# Nanobody mutations against a DUF1657 domain protein

The site posed a problem of mixed chemistry: a helical surface where acidic side chains lay among hydrophobic and neutral polar ones. A binder had to cover the greasy parts without leaving buried charges unpaired. The target was a DUF1657 domain-containing protein from Jeotgalibacillus sp. S-D1, and the binder was a nanobody.

Target sequence: MYISGLTIEVNTMKAADIRACLVNLKKVENSLADLSLKTTNIKEKKVYHDSMLTVSEVINDIKDRLIRIEETPVPSKSN

Starting nanobody: QVQLQESGGGLVQPGGSLRLSCAASGSTDNIIRVGWYRQDPGKGRELVALIAVNGIIRYAGSVKGRFTISRDNAKNTVYLEMSSLKPEDTAVYYCNAKVRVGPGSFEDFWGQGTQVTVSS

Predicted starting complex, target first:
Amino acid sequence: MYISGLTIEVNTMKAADIRACLVNLKKVENSLADLSLKTTNIKEKKVYHDSMLTVSEVINDIKDRLIRIEETPVPSKSN
Amino acid sequence: QVQLQESGGGLVQPGGSLRLSCAASGSTDNIIRVGWYRQDPGKGRELVALIAVNGIIRYAGSVKGRFTISRDNAKNTVYLEMSSLKPEDTAVYYCNAKVRVGPGSFEDFWGQGTQVTVSS
Repeated sequence: MYISGLTIEVNTMKAADIRACLVNLKKVENSLADLSLKTTNIKEKKVYHDSMLTVSEVINDIKDRLIRIEETPVPSKSN
Repeated sequence: QVQLQESGGGLVQPGGSLRLSCAASGSTDNIIRVGWYRQDPGKGRELVALIAVNGIIRYAGSVKGRFTISRDNAKNTVYLEMSSLKPEDTAVYYCNAKVRVGPGSFEDFWGQGTQVTVSS
């Protein structure tokens, strides 16, 4: 078993970078939501809405990975 | 809210095939992915397959090559084609939809489940 203090510090640094990425993705998601609401052309509105949902799925995926990092202090070698 | 109705379960012999359907209704515009999960009594639900709004598909290793997930957006329906069924595939199969409910916020909706039994 590795020193848990060092493992927590490494996970915290990686988690902070991931959280910063999530903040930016949420801003993009919100901008696409605004464009969708403001656009009157039905085809354009669908493009912005679908793009917003694609960003939402990416956010969900990254949140899931963040949970795994914080729950698994011992690194795995497999990719 | 989102309501999910599963259908297509039943009793089948080993090596047989089934097609499960998950029809979504209600406020479906914000679904980001739909997945099939299965559950043995007393255990947690295990992911079988999912399809995301961007078209990405994922399978559990135990069903890869035997099961196929697909989506019909016009019908708001997701299908699971199951082939080469094994007794180990016996379970209650649940449809799940993950829905965006706000910025970076998601909620899971579940169907009532459909029984799949693979037995000689």

All structures and binding effects here, however plausible, were computed and never measured. Numbering is sequential along each chain and follows no antibody scheme. Every mutation was in the binder, and each trial was built on and compared with the baseline, the best design up to that point.

## Trial 1: Ile32Tyr

Predicted binding of the Ile32Tyr variant was about unchanged. In CDR1, the isoleucine had rested against target Leu53, Ser56, Glu57 and Asn60. Tyrosine kept Leu53 and Glu57 and hydrogen-bonded to Asn60, but left Ser56, while binder Ala52 and Lys98 lost contacts. Gains and losses seemingly cancelled, and the baseline stood.

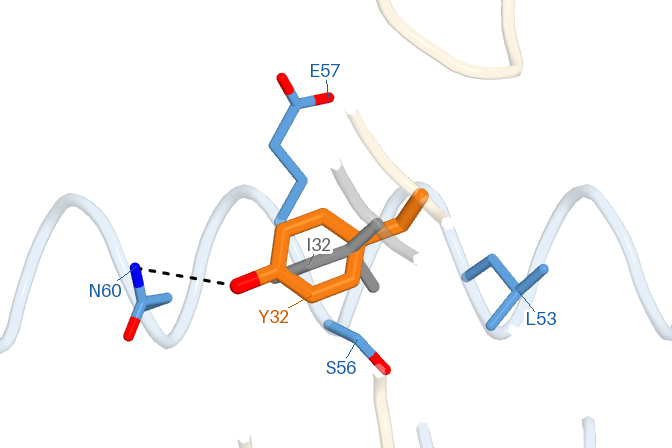
Ile32Tyr beside target Leu53, Ser56, Glu57 and Asn60, with the old side chain gray, the new one orange and target residues blue. Dashes in these pictures mark polar contacts in a single prediction; some don't hold up in repeat predictions, and the text doesn't count them.

## Trial 2: Ile31Ala + Ile32Leu + Arg33Ser

Ile31Ala + Ile32Leu + Arg33Ser made the nanobody bind far worse in the prediction, and was dropped. Of these CDR1 residues, Ile32 had been well seated, while Ile31 and Arg33 only grazed the target. The variant could not be placed reliably, so the damage could not be traced.

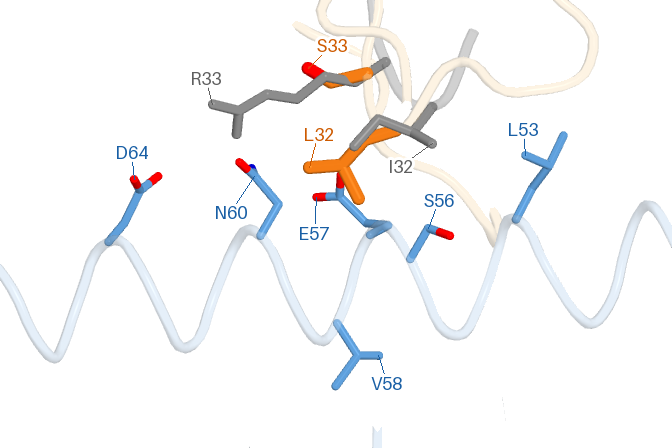
Ile32Leu and Arg33Ser overlaid on the baseline pose, near target Leu53, Ser56, Glu57, Asn60 and Asp64.

## Trial 3: Arg33Thr + Ser105Asp + Phe106Tyr

Introducing Arg33Thr + Ser105Asp + Phe106Tyr brought a decline in predicted binding, so the baseline stayed. In CDR3, Phe106 had covered target Ser56, Ile59 and Asn60, and Ser105 had brushed Lys63. No dependable pose emerged. Removing a positive charge and adding a negative one may have suited this acidic surface poorly.

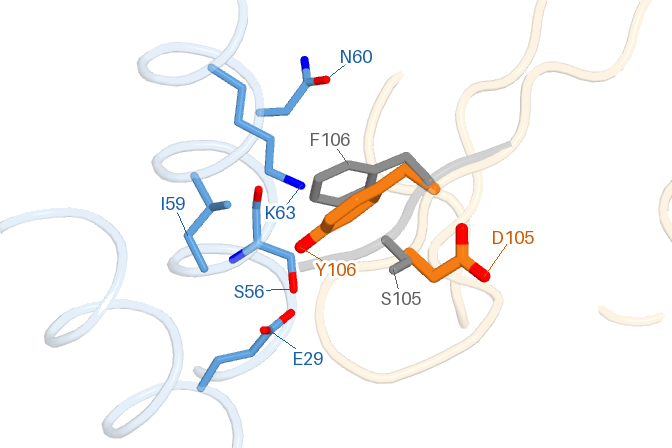
Phe106Tyr and Ser105Asp overlaid on the baseline pose, near target Glu29, Ser56, Ile59, Asn60 and Lys63.

## Trial 4: Arg100Thr + Gly102Thr + Pro103Ala

The expected affinity of Arg100Thr + Gly102Thr + Pro103Ala sank far below the baseline, and it was discarded. Arg100 had formed a salt bridge with target Glu29 and lain against Met52 and Leu53. The new pose was uncertain, but threonine probably lacked that reach, and replacing glycine and proline may have reshaped CDR3.

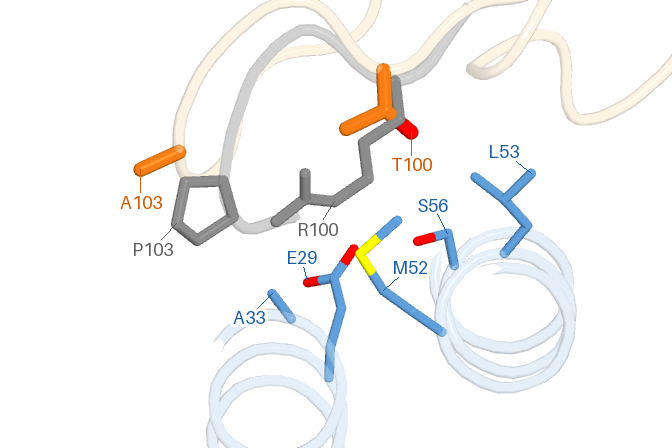
Arg100Thr and Pro103Ala overlaid on the baseline pose, near target Glu29, Met52 and Leu53.

## Trial 5: Arg33Gln + Arg58Tyr + Phe106Leu

Arg33Gln + Arg58Tyr + Phe106Leu counted as a heavy loss for predicted binding and was not kept. It removed the CDR2 arginine that had paired with target Asp61, another positive charge, and the ring over target Ile59. Without a trustworthy pose, any of these could have been responsible.

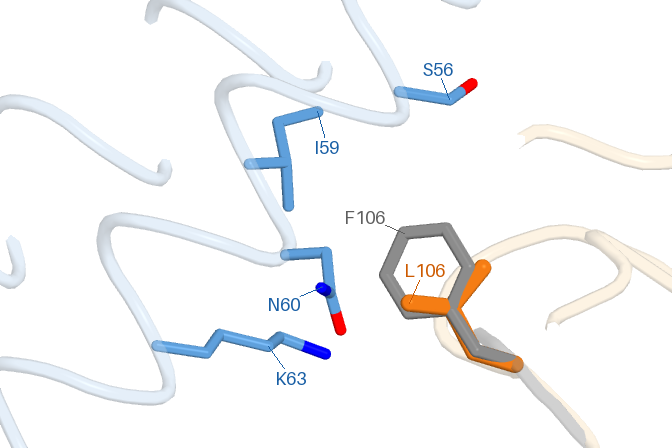
Phe106Leu overlaid on the baseline pose, near target Ser56, Ile59, Asn60 and Lys63.

## Trial 6: Arg100Tyr + Phe106Tyr

In modelled binding, the Arg100Tyr + Phe106Tyr variant was improved, and it became the baseline. Tyr100 gave up the salt bridge to target Glu29 but still lay against that residue, Met52 and Leu53. Tyr106 stayed on target Ser56 and Asn60, eased off Ile59, and hydrogen-bonded to Glu29. The pair apparently supplied aromatic cover while keeping a polar partner for the carboxylate, though neither mutation was tested alone.

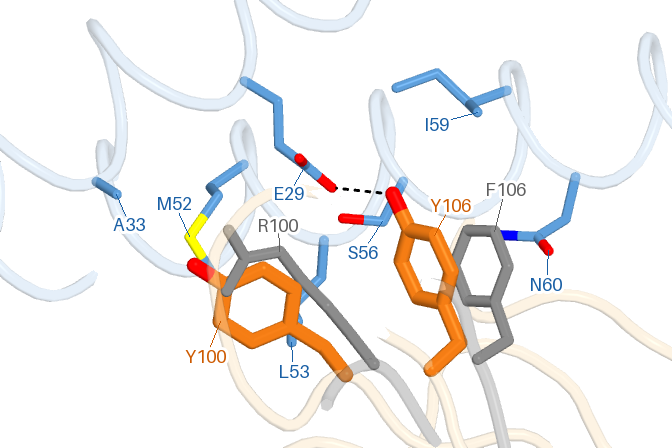
Arg100Tyr and Phe106Tyr among target Glu29, Met52, Leu53, Ser56, Ile59 and Asn60.

## Trial 7: Ile32Leu

Ile32Leu made the nanobody a far worse predicted binder and was rejected. The isoleucine's seat on target Leu53, Ser56, Glu57 and Asn60 gave way to no reliable pose. Since leucine is an isomer and the larger tyrosine had been tolerated, shape probably mattered more than volume. This mutation might also have sufficed to sink trial 2.

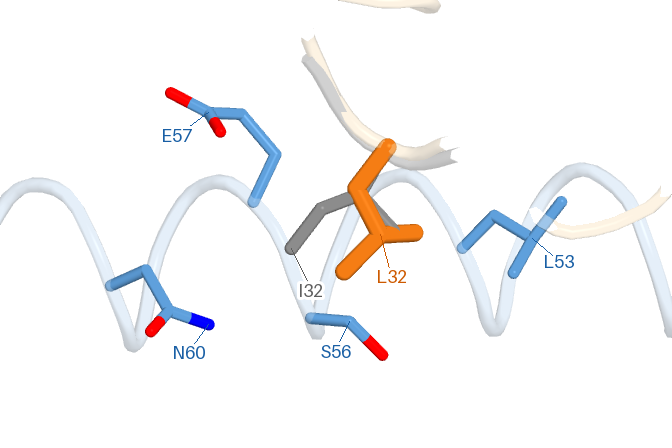
Ile32Leu overlaid on the baseline pose, near target Leu53, Ser56, Glu57 and Asn60.

## Trial 8: Asp29Asn + Tyr106Trp

Introducing Asp29Asn + Tyr106Trp gave no real shift in predicted binding, and the baseline held. In CDR1, Asn29 made a backbone hydrogen bond to target His49, which the aspartate had by then only skimmed. Trp106 hydrogen-bonded to target Ser56 and reached Ile59 and Lys63, but both it and binder Gly104 lost their bonds to target Glu29. The trade looked even.

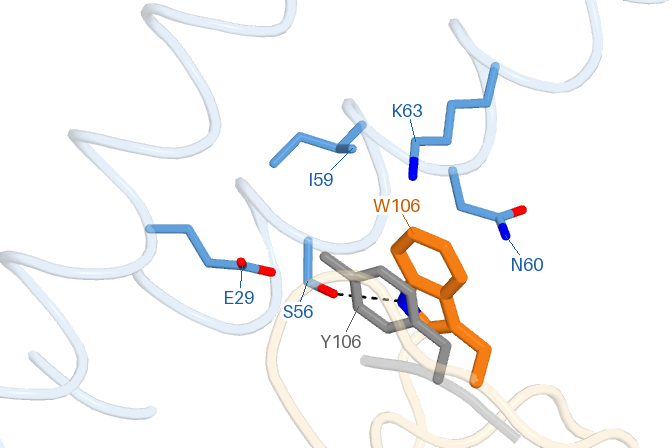
Tyr106Trp among target Glu29, Ser56, Ile59, Asn60 and Lys63.

## Trial 9: Asp29Asn + Val53His + Arg58Lys

The computed affinity of Asp29Asn + Val53His + Arg58Lys rose above the baseline, and all three were carried forward. Asn29 again bonded to target His49 through the backbone. In CDR2, His53 kept valine's contact with target Leu53 and added a hydrogen bond to Asp50. Lys58, like arginine, paired with target Asp61 while sitting near the like-charged Arg65. The histidine was a plausible contributor, but was not isolated.

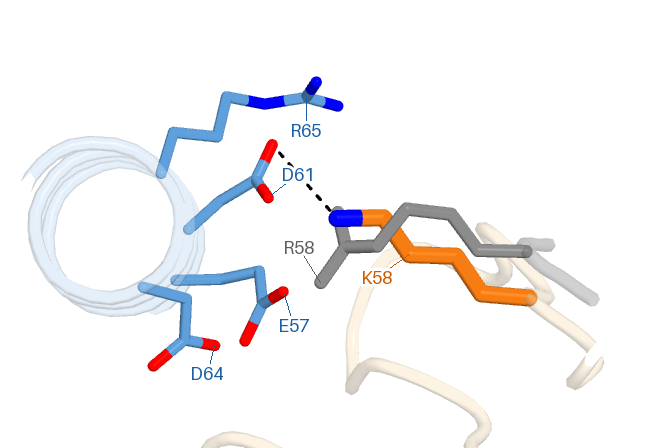
Arg58Lys near target Glu57, Asp61, Asp64 and Arg65.

## Trial 10: Asn54Lys + Pro103Gln

Asn54Lys + Pro103Gln ranked as a loss for predicted binding and was set aside. Lys54 gained contact with target Thr54 and a backbone hydrogen bond to Glu57. However, Gln103 largely left target Asn30, where proline had rested, and binder Gly104 lost its backbone bond to target Glu29. A looser CDR3 may have outweighed the CDR2 gains.

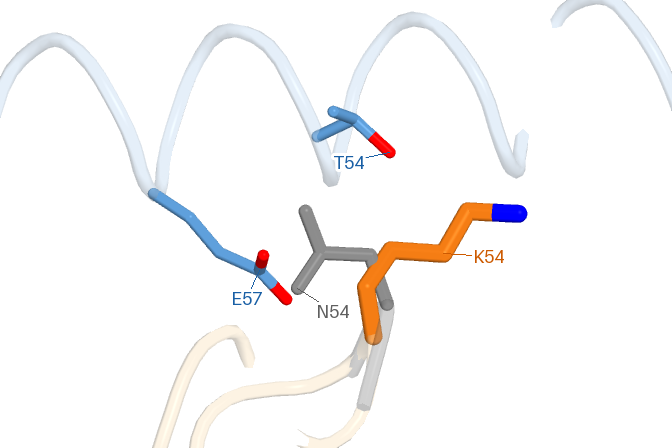
Asn54Lys beside target Thr54 and Glu57.

## Trial 11: Tyr100Asn

Predicted binding of the Tyr100Asn variant was impaired, so tyrosine stayed. Asparagine hydrogen-bonded to target Glu29 and Ser56 but gave up the ring's packing against Glu29 and Met52. Small polar contacts, which compete with water, apparently could not replace that broad cover.

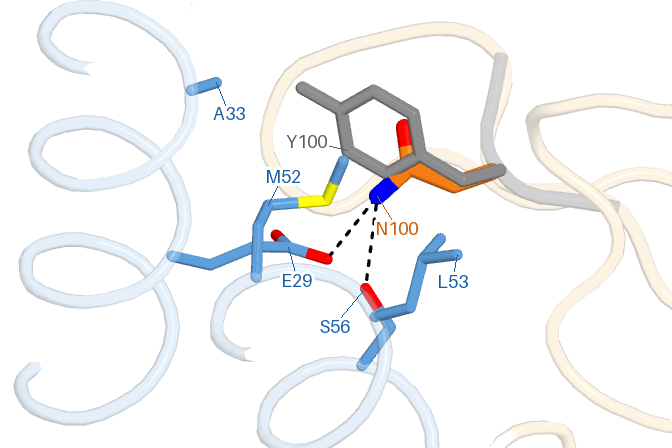
Tyr100Asn near target Glu29, Met52, Leu53 and Ser56.

## Trial 12: His53Arg

His53Arg made the nanobody bind far worse in the model and was not adopted. Arginine turned the hydrogen bond to target Asp50 into a salt bridge, kept Leu53 and reached Glu57. Meanwhile, binder Arg33 lost its own salt bridge to Glu57. The longer side chain may have disturbed that pairing, though the mostly richer contacts did not explain so large a drop.

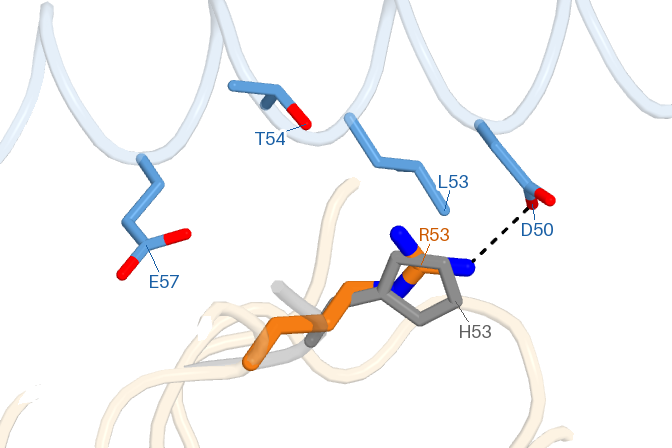
His53Arg among target Asp50, Leu53, Thr54 and Glu57.

## Trial 13: Asn29Ser + His53Ala + Tyr100Ile

Introducing Asn29Ser + His53Ala + Tyr100Ile lowered predicted binding, leaving the baseline in place. Ser29 preserved the backbone bond to target His49, and Ile100 still touched Glu29 and Met52. Ala53 kept target Leu53 but could not bond to Asp50, and packing thinned at binder Ile32, Pro103 and Tyr106. The cost may have been shared.

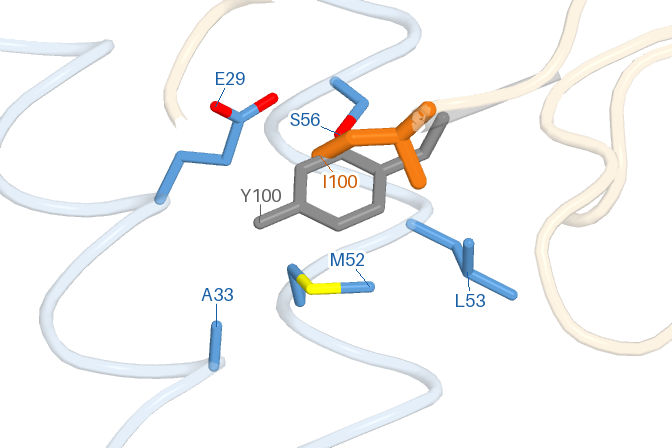
Tyr100Ile near target Glu29, Met52 and Leu53.

## Trial 14: Ile32Val

The expected affinity of Ile32Val climbed above the baseline, and valine was carried forward. Isoleucine had touched target Leu53, Ser56 and Asn60, whereas valine sat on Ser56 and Glu57. The contacts offered no clear reason for the gain, although a trimmed side chain with the same branching may have fitted the helix more comfortably.

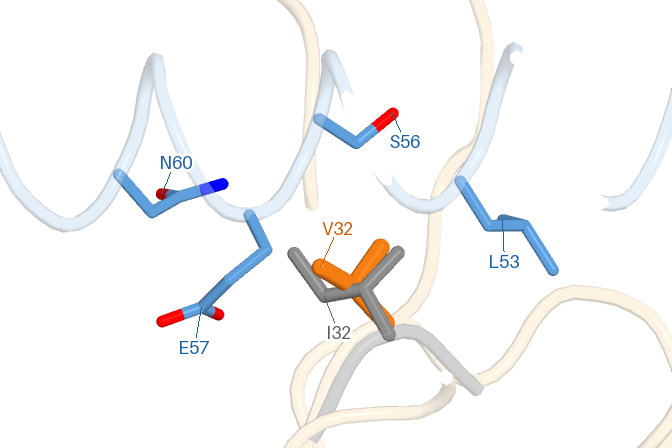
Ile32Val beside target Leu53, Ser56, Glu57 and Asn60.

## Trial 15: Val32Ile + Tyr100Arg

Val32Ile + Tyr100Arg, restoring two starting residues, came out as a loss for predicted binding and was dropped. Arg100 regained its salt bridge to target Glu29, and Ile32 touched Asn60 instead of Glu57. Binder Arg33 switched from target Asp64 to Asp61, which binder Lys58 lost. Undoing trial 14 could alone have accounted for the decline.

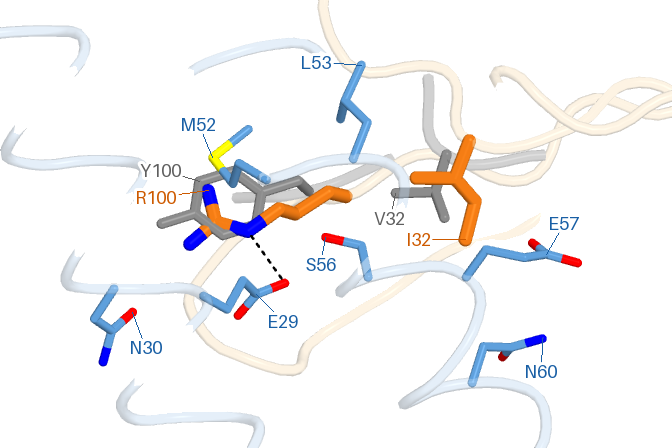
Tyr100Arg and Val32Ile among target Glu29, Met52, Ser56, Glu57 and Asn60.

## Trial 16: Asn29Tyr

In computed binding, the Asn29Tyr variant was essentially unchanged, so asparagine remained. Tyrosine packed against target His49 and made a backbone hydrogen bond to it, where asparagine had only light contact in this baseline. Side-chain identity seemed to matter little here.

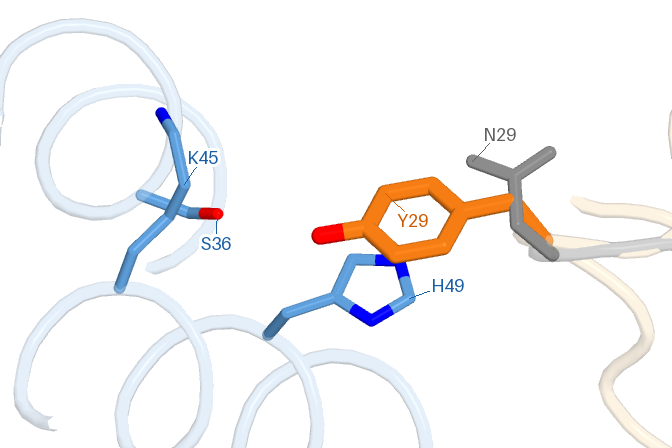
Asn29Tyr near target Ser36, Lys45 and His49.

## What the predictions favored

The best design came from trial 14 and carried Asp29Asn + Ile32Val + Val53His + Arg58Lys + Arg100Tyr + Phe106Tyr. It was predicted to bind far better than the start, with a confidently modelled interface.

Final nanobody: QVQLQESGGGLVQPGGSLRLSCAASGSTNNIVRVGWYRQDPGKGRELVALIAHNGIIKYAGSVKGRFTISRDNAKNTVYLEMSSLKPEDTAVYYCNAKVYVGPGSYEDFWGQGTQVTVSS

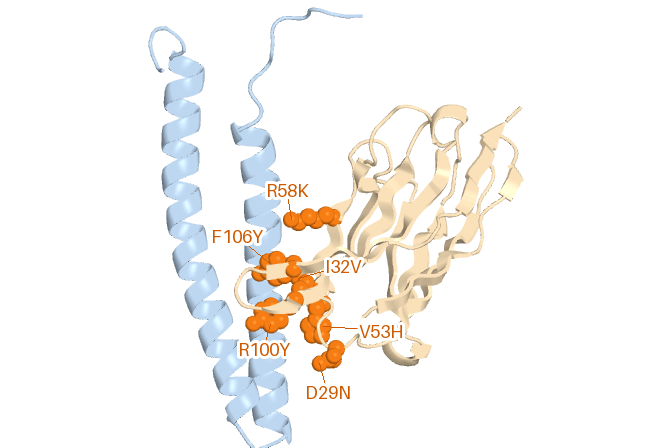
The whole final complex, with the target pale blue, the binder pale orange and side chains differing from the start as orange spheres.

In CDR3, the predictions favored aromatic side chains with polar edges: Tyr100 over target Glu29 and Met52, and Tyr106 bonded to Glu29 while covering Ser56, Ile59 and Asn60. Binder Pro103 rested on target Asn30, and the Gly104 backbone also held target Glu29.

In CDR1 and CDR2, they favored a compact valine at position 32 and a histidine at 53 that bonded to target Asp50 while touching Leu53. Positive charges met the acidic stretch, with binder Arg33 pairing with target Glu57 and Asp64, and binder Lys58 with target Asp61. Binder Asn30 bonded to target His49, while neighboring position 29 appeared permissive.

The predictions argued against leucine at binder position 32, arginine at 53 and asparagine at 100. Every variant lacking Arg33 or Pro103 also fared worse, though always alongside other mutations. On this surface, an added salt bridge or hydrogen bond was no guarantee of better predicted binding, particularly when it displaced existing packing or charge pairs.